# Substitutions in an antibody Fv against an HMA domain-containing protein

The target was an HMA domain-containing protein from Bacteroidota: MNFKTNIKCDACVAKVTPALNKTVGEGNWEVNLLVPERTLTVKTDANVPEMVAALKEVGYTAEKV

The starting Fv, its heavy (HC) and light (LC) chains each numbered sequentially, was: VH: QVQLVQSGAEVKKPGSSVKVSCKASGGDFSVTAVSWVRQAPGQGLEWMGWIAPYDGETNYAQKFQGRVIITADESSNTAYMELNSLKSEDTAVYYCAKREVPETWTAESVVGLPFAIWGQGTMVTVSS VL: DIVLTQTPLSLPVSLGDQASISCRSSQSLSSSNYYNALHWYLQKPGQSPKLLIYKVSNRYSGVPDRFSGSGSGTDFTLKISRVEAEDLGVYFCSQSNLLLPLTFGAGTKLELK

Modelled complex:
């Protein structure tokens, strides 16, 4: 699954890492900061609604593409 | 590849402040954080903190919390480190450093990427 | 904070010798907070540190194959198979981690006998 995000730098990735690991799992996600969409790729369907909620709690949005 | 060029050497009195600049050219400034690392004469390296240039967010090592201010100006691709209330033990070479930009970011790449890009260093001497 | 202990602090060599430098971490670097992010830098007199080895064993671009890194958990080693004059200087290990701060070993000075 791919999401547009507002994750803009490596420090932002560090900030969201606990939330992503806790929800969709370590090794099941990656971010491409080199595209305008700041694409978050998630390799599982499990806990995606929880992921979006957890990102929002730390100030980040993810919209399914 | 990005290059980091720092401002020139400074001589300061105890109790004053110093502000060192670090200008990025030839590559990315905003996507990776700028770290500041210092080295006292004959001593090891000490990480002071970093800034995310895109949103201005900072993290400081506890030792420097309250004395260091790290800022960034995206329009000039320049980061700054200001150290206040200088003491003689703050005499050091101050470096800015950045990680290389990977194709994608994961928890591992955020942690696992080393400082591949260093400024030339700025000597700050604090003496009476 | 993670303490990195380097041994030896000074390593006198002749050109052509093998050299081995140890870095010991106060905590295991194999956990998900660290991802084996143990790196090696060389600092020559009057210069900035230069990256040699990242993530234990990966040579950075342009680093000669006489440099190798190994280790796991708390114990890591940098080896130089045949020391050349350009290899003289101070070697630092460093660790990166998700929770900060980043830390460095105290350094090992590789110098001529």
């Amino acid at each position: 699954m791919n999401f547009k995000t507002n994750i803009k730098c490596d420090a932002c990735v560090a900030k969201v890492t606990p939330a992503l690991n806790k929800t969709v799992g370590e090794g099941n996600w990656e971010v491409n900061l080199l595209v305008p969409e700041r694409t978050l790729t998630v390799k599982t369907d499990a806990n995606v609604p929880e992921m979006v909620a957890a990102l929002k709690e730390v100030g980040y949005t993810a919209e399914k593409v | 590849q990005v290059q980091l060029v720092q401002s020139g050497a400074e001589v300061k009195k105890p109790g004053s402040s110093v502000k060192v600049s670090c200008k990025a050219s030839g590559g990315d400034f905003s996507v990776t954080a700028v770290s500041w690392v210092r080295q006292a004469p004959g001593q090891g390296l000490e990480w002071m903190g970093w800034i995310a240039p895109y949103d201005g967010e900072t993290n400081y090592a506890q030792k420097f919390q309250g004395r260091v201010i790290i800022t960034a100006d995206e329009s000039s691709n320049t980061a700054y480190m200001e150290l206040n209330s200088l003491k003689s033990e703050d005499t050091a070479v101050y470096y800015c450093a950045k990680r290389e930009v990977p194709e994608t970011w994961t928890a591992e790449s955020v942690v696992g990427l080393p400082f591949a890009i260093w400024g030339q260093g700025t000597m700050v001497t604090v003496s009476s | 904070d993670i303490v990195l202990t380097q041994t030896p602090l000074s390593l006198p060599v002749s050109l052509g010798d093998q050299a081995s430098i140890s870095c010991r971490s106060s905590q295991s670097l194999s956990s998900s907070n660290y991802y084996n992010a143990l790196h090696w830098y060389l600092q020559k007199p009057g210069q900035s540190p230069k990256l040699l080895i990242y993530k234990v064993s990966n040579r950075y671009s342009g680093v000669p194959d006489r440099f190798s890194g190994s280790g796991s958990g708390t114990d890591f080693t940098l080896k130089i198979s045949r020391v050349e004059a350009e290899d003289l200087g101070v070697y630092f290990c460093s660790q990166s981690n998700l929770l900060l701060p980043l830390t460095f070993g105290a350094g090992t000075k590789l110098e001529l006998k």

All structures were modelled, so every effect on binding was a prediction rather than a measurement.

## The heavy-chain loops and light-chain rim

The first step made HC Ala33→Tyr, where the backbone hydrogen-bonded to target Asp10. Under this substitution, the predicted interface became weaker. No reliable binding geometry emerged, perhaps because the ring lacked room.

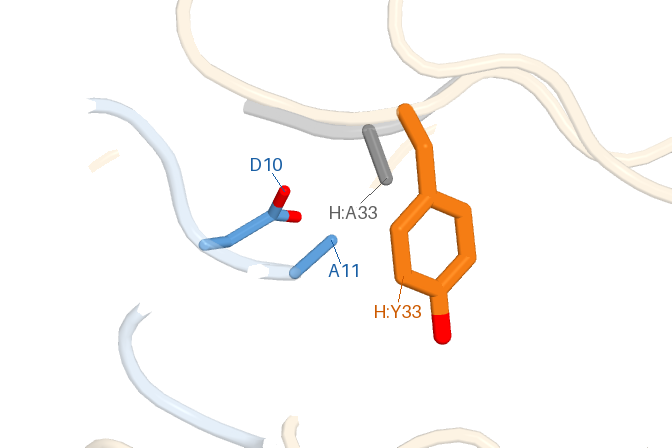
HC Ala33→Tyr beside target Asp10 and Ala11, with the old side chain gray, the new orange and target residues blue. Each close-up shows one of several predicted models, with close polar atoms joined by dashes; the discussion ignores those that don't recur across predictions.

HC Thr104→Met and Thr106→Asn replaced two residues touching target Glu30, while LC Leu98→Gln replaced one touching target Ala14 and Thr17. With these made, the Fv was predicted to bind about equally well. Methionine additionally reached target Val31 and Asn32, but both amides only grazed the target, so gains and losses may have cancelled.

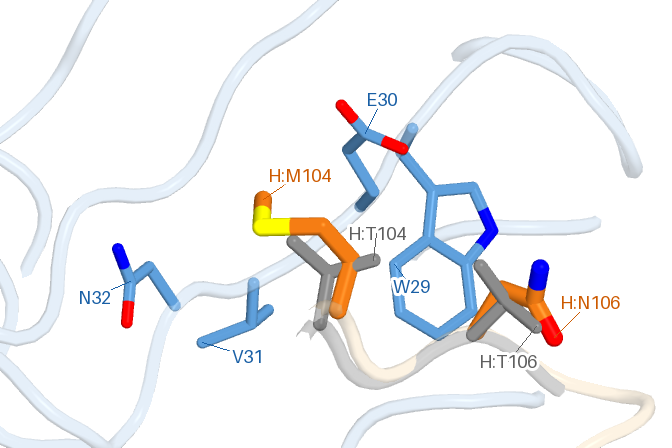
HC Thr104→Met and Thr106→Asn beside target Trp29 to Asn32.

LC Tyr35→Phe altered a residue hydrogen-bonded to target Glu26. In simulations, the variant was predicted to bind less favorably than the baseline, still the starting Fv. Its placement was uncertain, leaving the role of the missing hydroxyl unresolved.

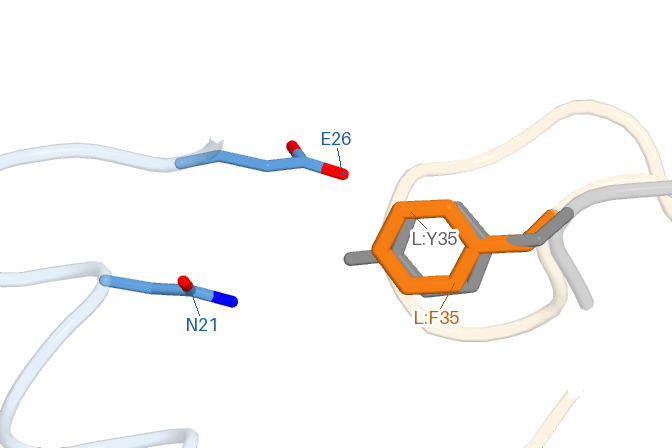
LC Tyr35→Phe beside target Asn21 and Glu26.

LC Tyr35→Ile revisited that position alongside HC Asp28→Tyr and Val111→Pro, at sites without lasting target contact. Predicted binding strength grew, and this variant became the baseline. HC Tyr28 lay against target Leu34, while the isoleucine and proline made no persistent contact. LC Leu98 shifted to target Asp10, and LC Leu99 took over target Ala14. Covering a leucine with an aromatic ring plausibly helped, although no substitution was isolated.

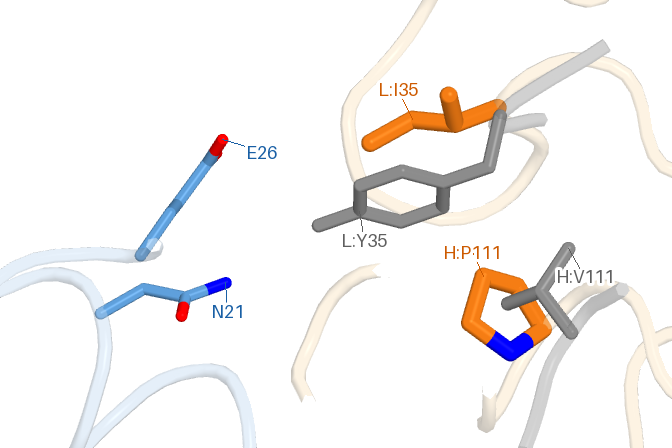
LC Tyr35→Ile and HC Val111→Pro with target Asn21 and Glu26.

## Around the target strand and Leu34

The next step combined HC Val31→His, Thr104→Lys and Ala107→Tyr. The valine touched target Asp10 and Leu33, the threonine target Glu30, and the alanine target Glu26 and Trp29. Under these substitutions, the modelled interface weakened. Histidine hydrogen-bonded to the backbone of target Leu33, and HC Lys104 and Arg99 formed salt bridges with target Glu30 and Asp10, respectively. These gains left the decline unexplained.

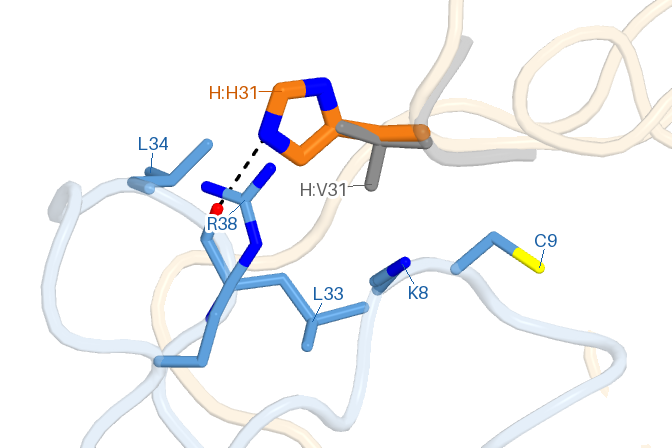
HC Val31→His among target Lys8, Cys9, Leu33, Leu34 and Arg38.

HC Pro102→Leu changed a residue that skimmed target Leu34. With it made, the Fv was expected to bind about as well, and the baseline stood. Leucine remained equally peripheral, which probably limited its effect.

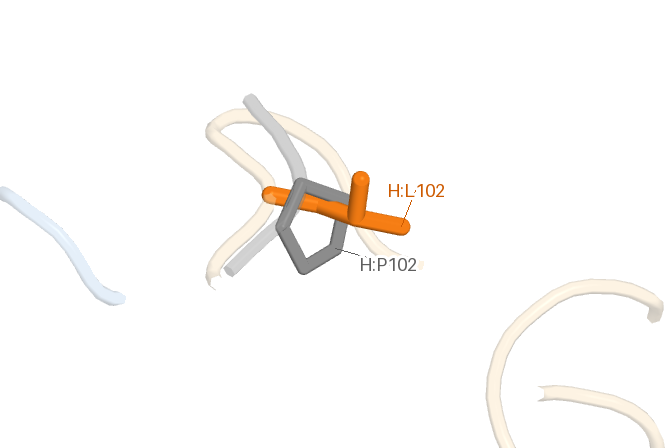
The site of HC Pro102→Leu.

HC Val101→Ala shortened a side chain resting on target Leu34. In simulations, this variant was computed to bind less favorably than the baseline. Alanine scarcely reached the leucine, suggesting that the lost nonpolar contact mattered in this background.

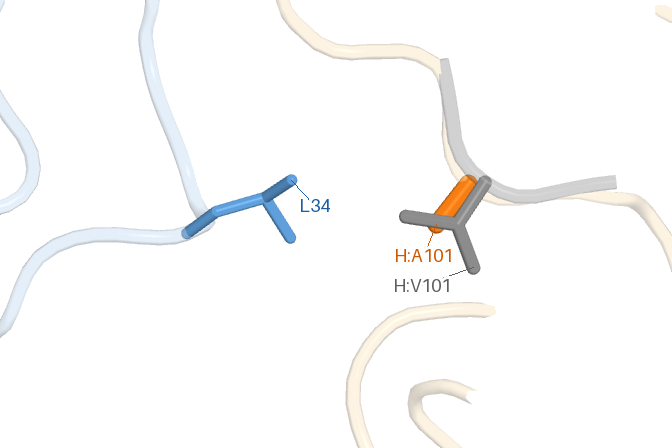
HC Val101→Ala beside target Leu34.

HC Tyr54→Phe, Asp55→Phe and Trp105→Asp came together. The first two sites touched target Lys8 and, faintly, Lys15; the tryptophan covered target Asp10, Val13 and Leu33 and paired backbones with target Val31. Predicted binding strength shrank sharply, and no dependable complex emerged. Replacing a large ring with a carboxylate near target Asp10 was a likely, though unisolated, cause.

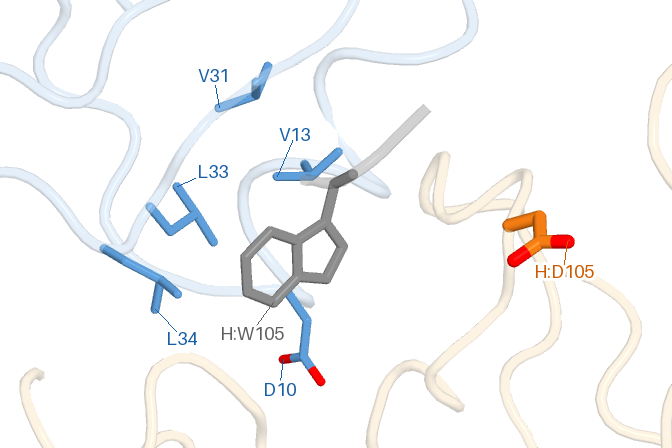
HC Trp105→Asp, overlaid on the earlier pose, with target Asp10, Val13, Val31, Leu33 and Leu34.

HC Pro102→Leu returned with HC Thr104→Ile and LC Asn33→Val. Of the old residues, only the threonine had firm contact, with target Glu30. The predicted interface became stronger, and all three were kept. Isoleucine spanned target Glu30 and Asn32, while HC Glu103 gained hydrogen bonds to target Asn32 and the Leu33 backbone. The combination may have seated CDR-H3 better along the strand.

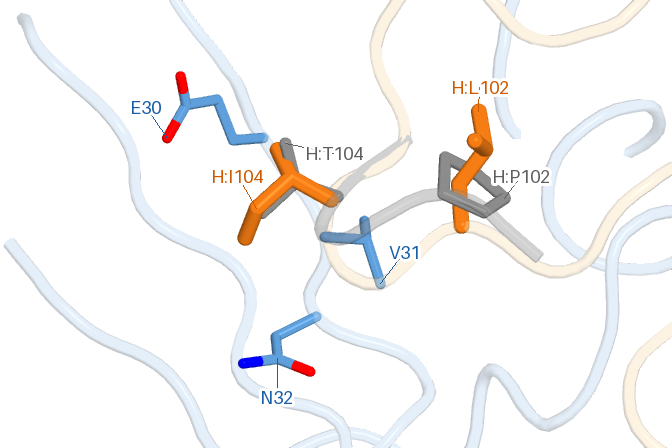
HC Thr104→Ile and Pro102→Leu with target Glu30, Val31 and Asn32.

The reversion HC Ile104→Thr was joined by HC Trp50→Met and Tyr54→Phe, at residues touching target Ala11 and Lys8, respectively. With these made, the Fv was predicted to bind worse. Phenylalanine kept its contact, but methionine lost target Ala11, and threonine no longer reached target Asn32, whose hydrogen bond with HC Glu103 also disappeared. Either region could have been responsible.

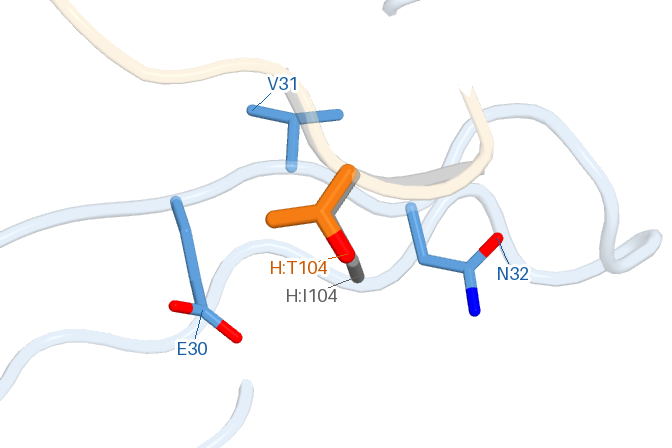
HC Ile104→Thr beside target Glu30, Val31 and Asn32.

HC Tyr28→Arg, Val31→Ala and Thr106→Ala followed. The tyrosine touched target Leu34, the valine target Asp10, Leu33 and Leu34, and the threonine brushed target Trp29 and Glu30. In simulations, the variant was predicted to bind far less favorably than the baseline. It could not be placed with confidence; reduced nonpolar cover for the two leucines was one possible reason.

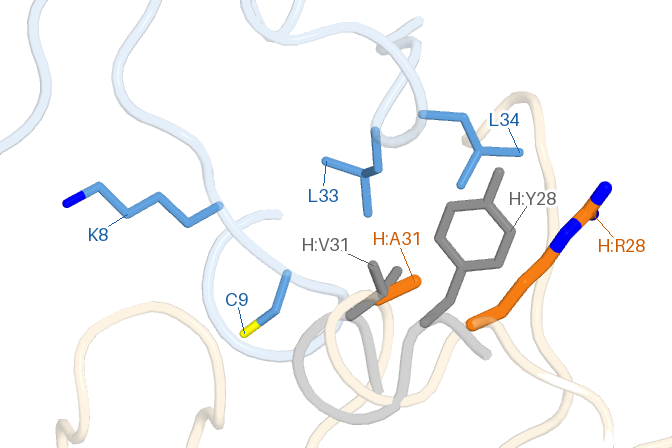
HC Val31→Ala and Tyr28→Arg with target Lys8, Cys9, Leu33 and Leu34.

HC Tyr28→Arg was then combined with HC Tyr54→Thr, at the contact with target Lys8, and HC Leu102→Phe, at the fringe of target Leu34. Computed binding strength shrank greatly. All three positions kept their partners, although HC Val31 lost target Leu34. Poorer packing around that leucine may have contributed, but the contacts hardly explained so large a decline.

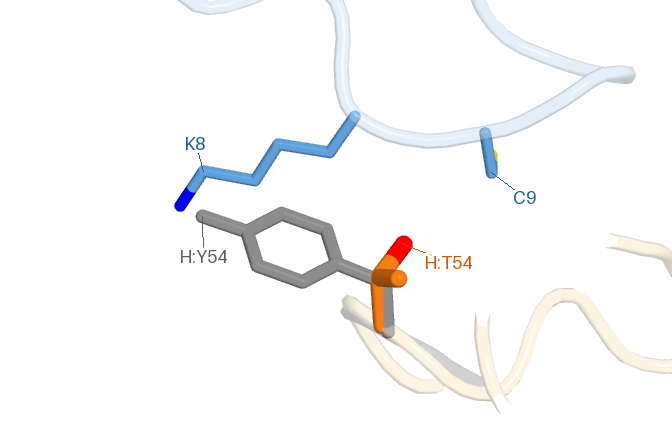
HC Tyr54→Thr beside target Lys8 and Cys9.

## CDR-H3 and the light-chain loops

HC Ile104→Met, at target Glu30 and Asn32, accompanied LC Leu98→Glu and Leu99→Val, whose leucines together covered target Asp10, Ala11, Ala14 and Lys15. Under these substitutions, the predicted interface became much weaker. Methionine retained its partners, but both LC positions disengaged, and HC Glu103 lost its hydrogen bond to target Asn32. Target Asp10 may have repelled the new glutamate, and valine was possibly too short.

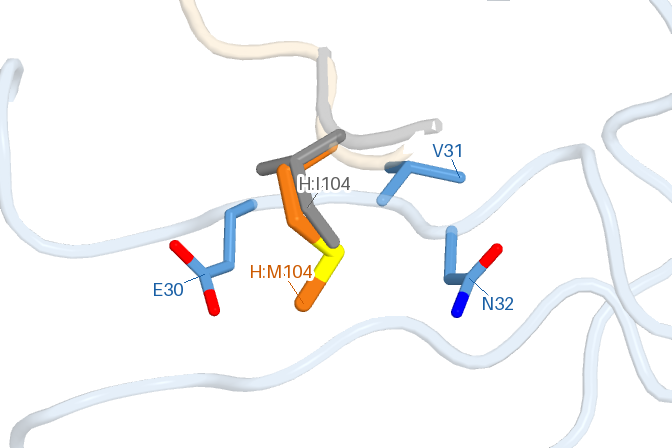
HC Ile104→Met beside target Glu30, Val31 and Asn32.

HC Leu113→Ile changed a residue with no sustained target contact. With it made, the Fv was predicted to bind better, giving a new baseline. Isoleucine also stayed off the target, but HC Tyr54 gained a hydrogen bond to target Lys8, suggesting an indirect effect through loop shape.

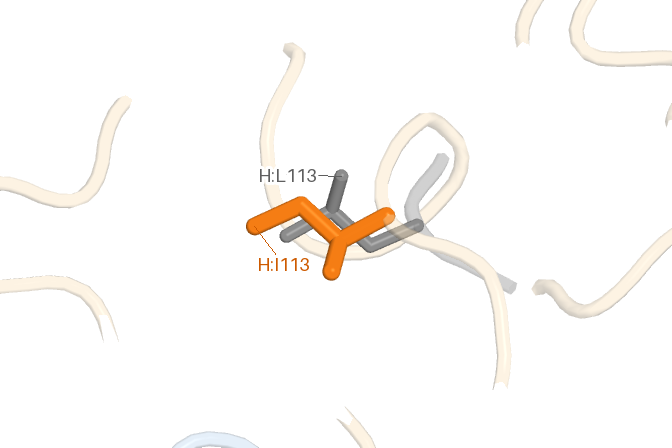
The site of HC Leu113→Ile.

HC Ala116→Gly, LC Ala37→Ser and LC Val56→Ala likewise altered residues outside the contact surface. From simulations, this variant was expected to bind less favorably than the baseline. The contacts were unchanged and offered no explanation.

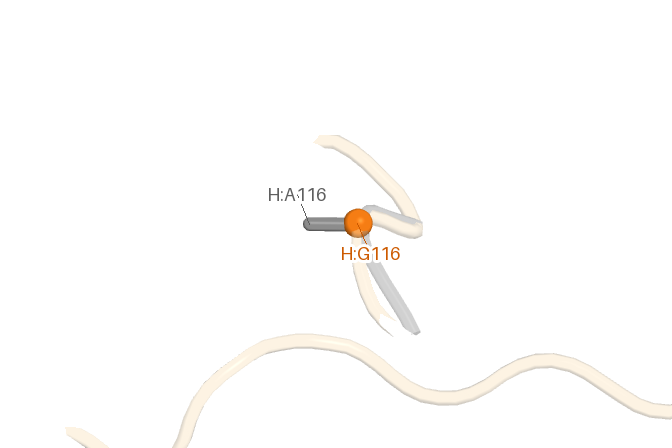
The site of HC Ala116→Gly.

HC Arg99→Lys replaced a residue salt-bridged to target Asp10. Predicted binding strength shrank steeply. Lysine hardly met the aspartate, so charge alone appeared insufficient without the reach and hydrogen-bonding geometry of arginine.

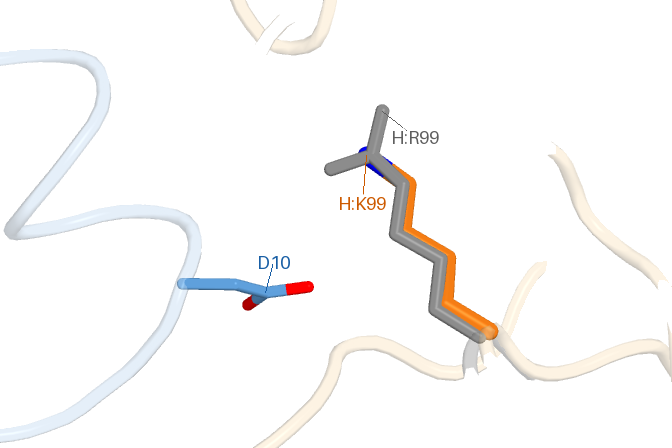
HC Arg99→Lys beside target Asp10.

HC Val101→Ala, at the contact with target Leu34, was combined with HC Ala116→Gly and LC Val56→Ala, both off the interface. Under these substitutions, the modelled interface became stronger, and all were retained. HC Ala101 only grazed target Leu34, the other two stayed out of contact, and LC Leu98 picked up target Ala11. Each substitution had appeared in a variant predicted to be weaker, so their effects seemed to depend on context in ways the contacts did not explain.

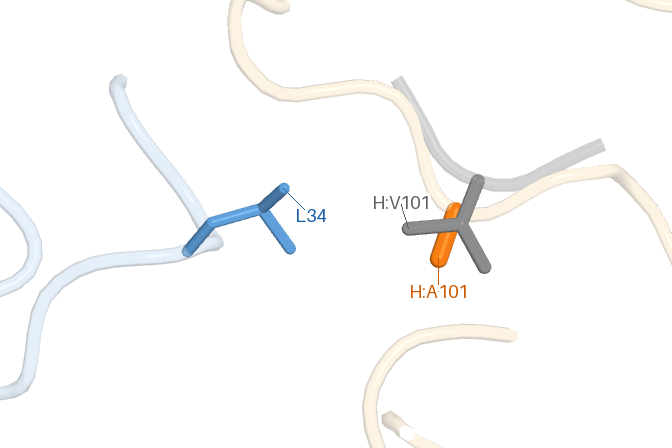
HC Val101→Ala with target Leu34.

## The interface as a whole

That variant was the best overall, with predicted binding far better than at the start. It carried HC Asp28→Tyr, Val101→Ala, Pro102→Leu, Thr104→Ile, Val111→Pro, Leu113→Ile and Ala116→Gly, with LC Asn33→Val, Tyr35→Ile and Val56→Ala.

Its sequence was: VH: QVQLVQSGAEVKKPGSSVKVSCKASGGYFSVTAVSWVRQAPGQGLEWMGWIAPYDGETNYAQKFQGRVIITADESSNTAYMELNSLKSEDTAVYYCAKREALEIWTAESVPGIPFGIWGQGTMVTVSS VL: DIVLTQTPLSLPVSLGDQASISCRSSQSLSSSVYINALHWYLQKPGQSPKLLIYKASNRYSGVPDRFSGSGSGTDFTLKISRVEAEDLGVYFCSQSNLLLPLTFGAGTKLELK

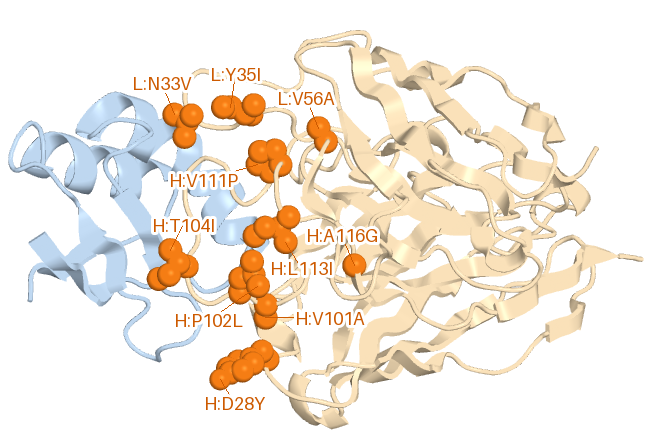
The final complex, with the target pale blue, the Fv pale orange and side chains differing from the start as orange spheres.

The predictions favored surrounding target Asp10 with arginine at HC 99, tryptophan at HC 105 and backbone hydrogen bonds from HC Val31 and a small HC Ala33. Along the target strand and adjoining loop, they favored nonpolar HC Ile104, hydrogen-bonding HC Glu103, and HC Tyr28 and Val31 over target Leu34. The target helix was met by hydrophobic HC Trp50, HC Val110, LC Leu98 and LC Leu99, while HC Glu57 paired with target Lys15 and aromatic HC Tyr54 rested on target Lys8.

Single substitutions argued against lysine at HC 99, tyrosine at HC 33 and phenylalanine at LC 35. Combined ones argued, less certainly, against acidic side chains near target Asp10 and arginine at HC 28. Extra polar contacts did not guarantee better predicted binding, and residues outside the interface could still influence it.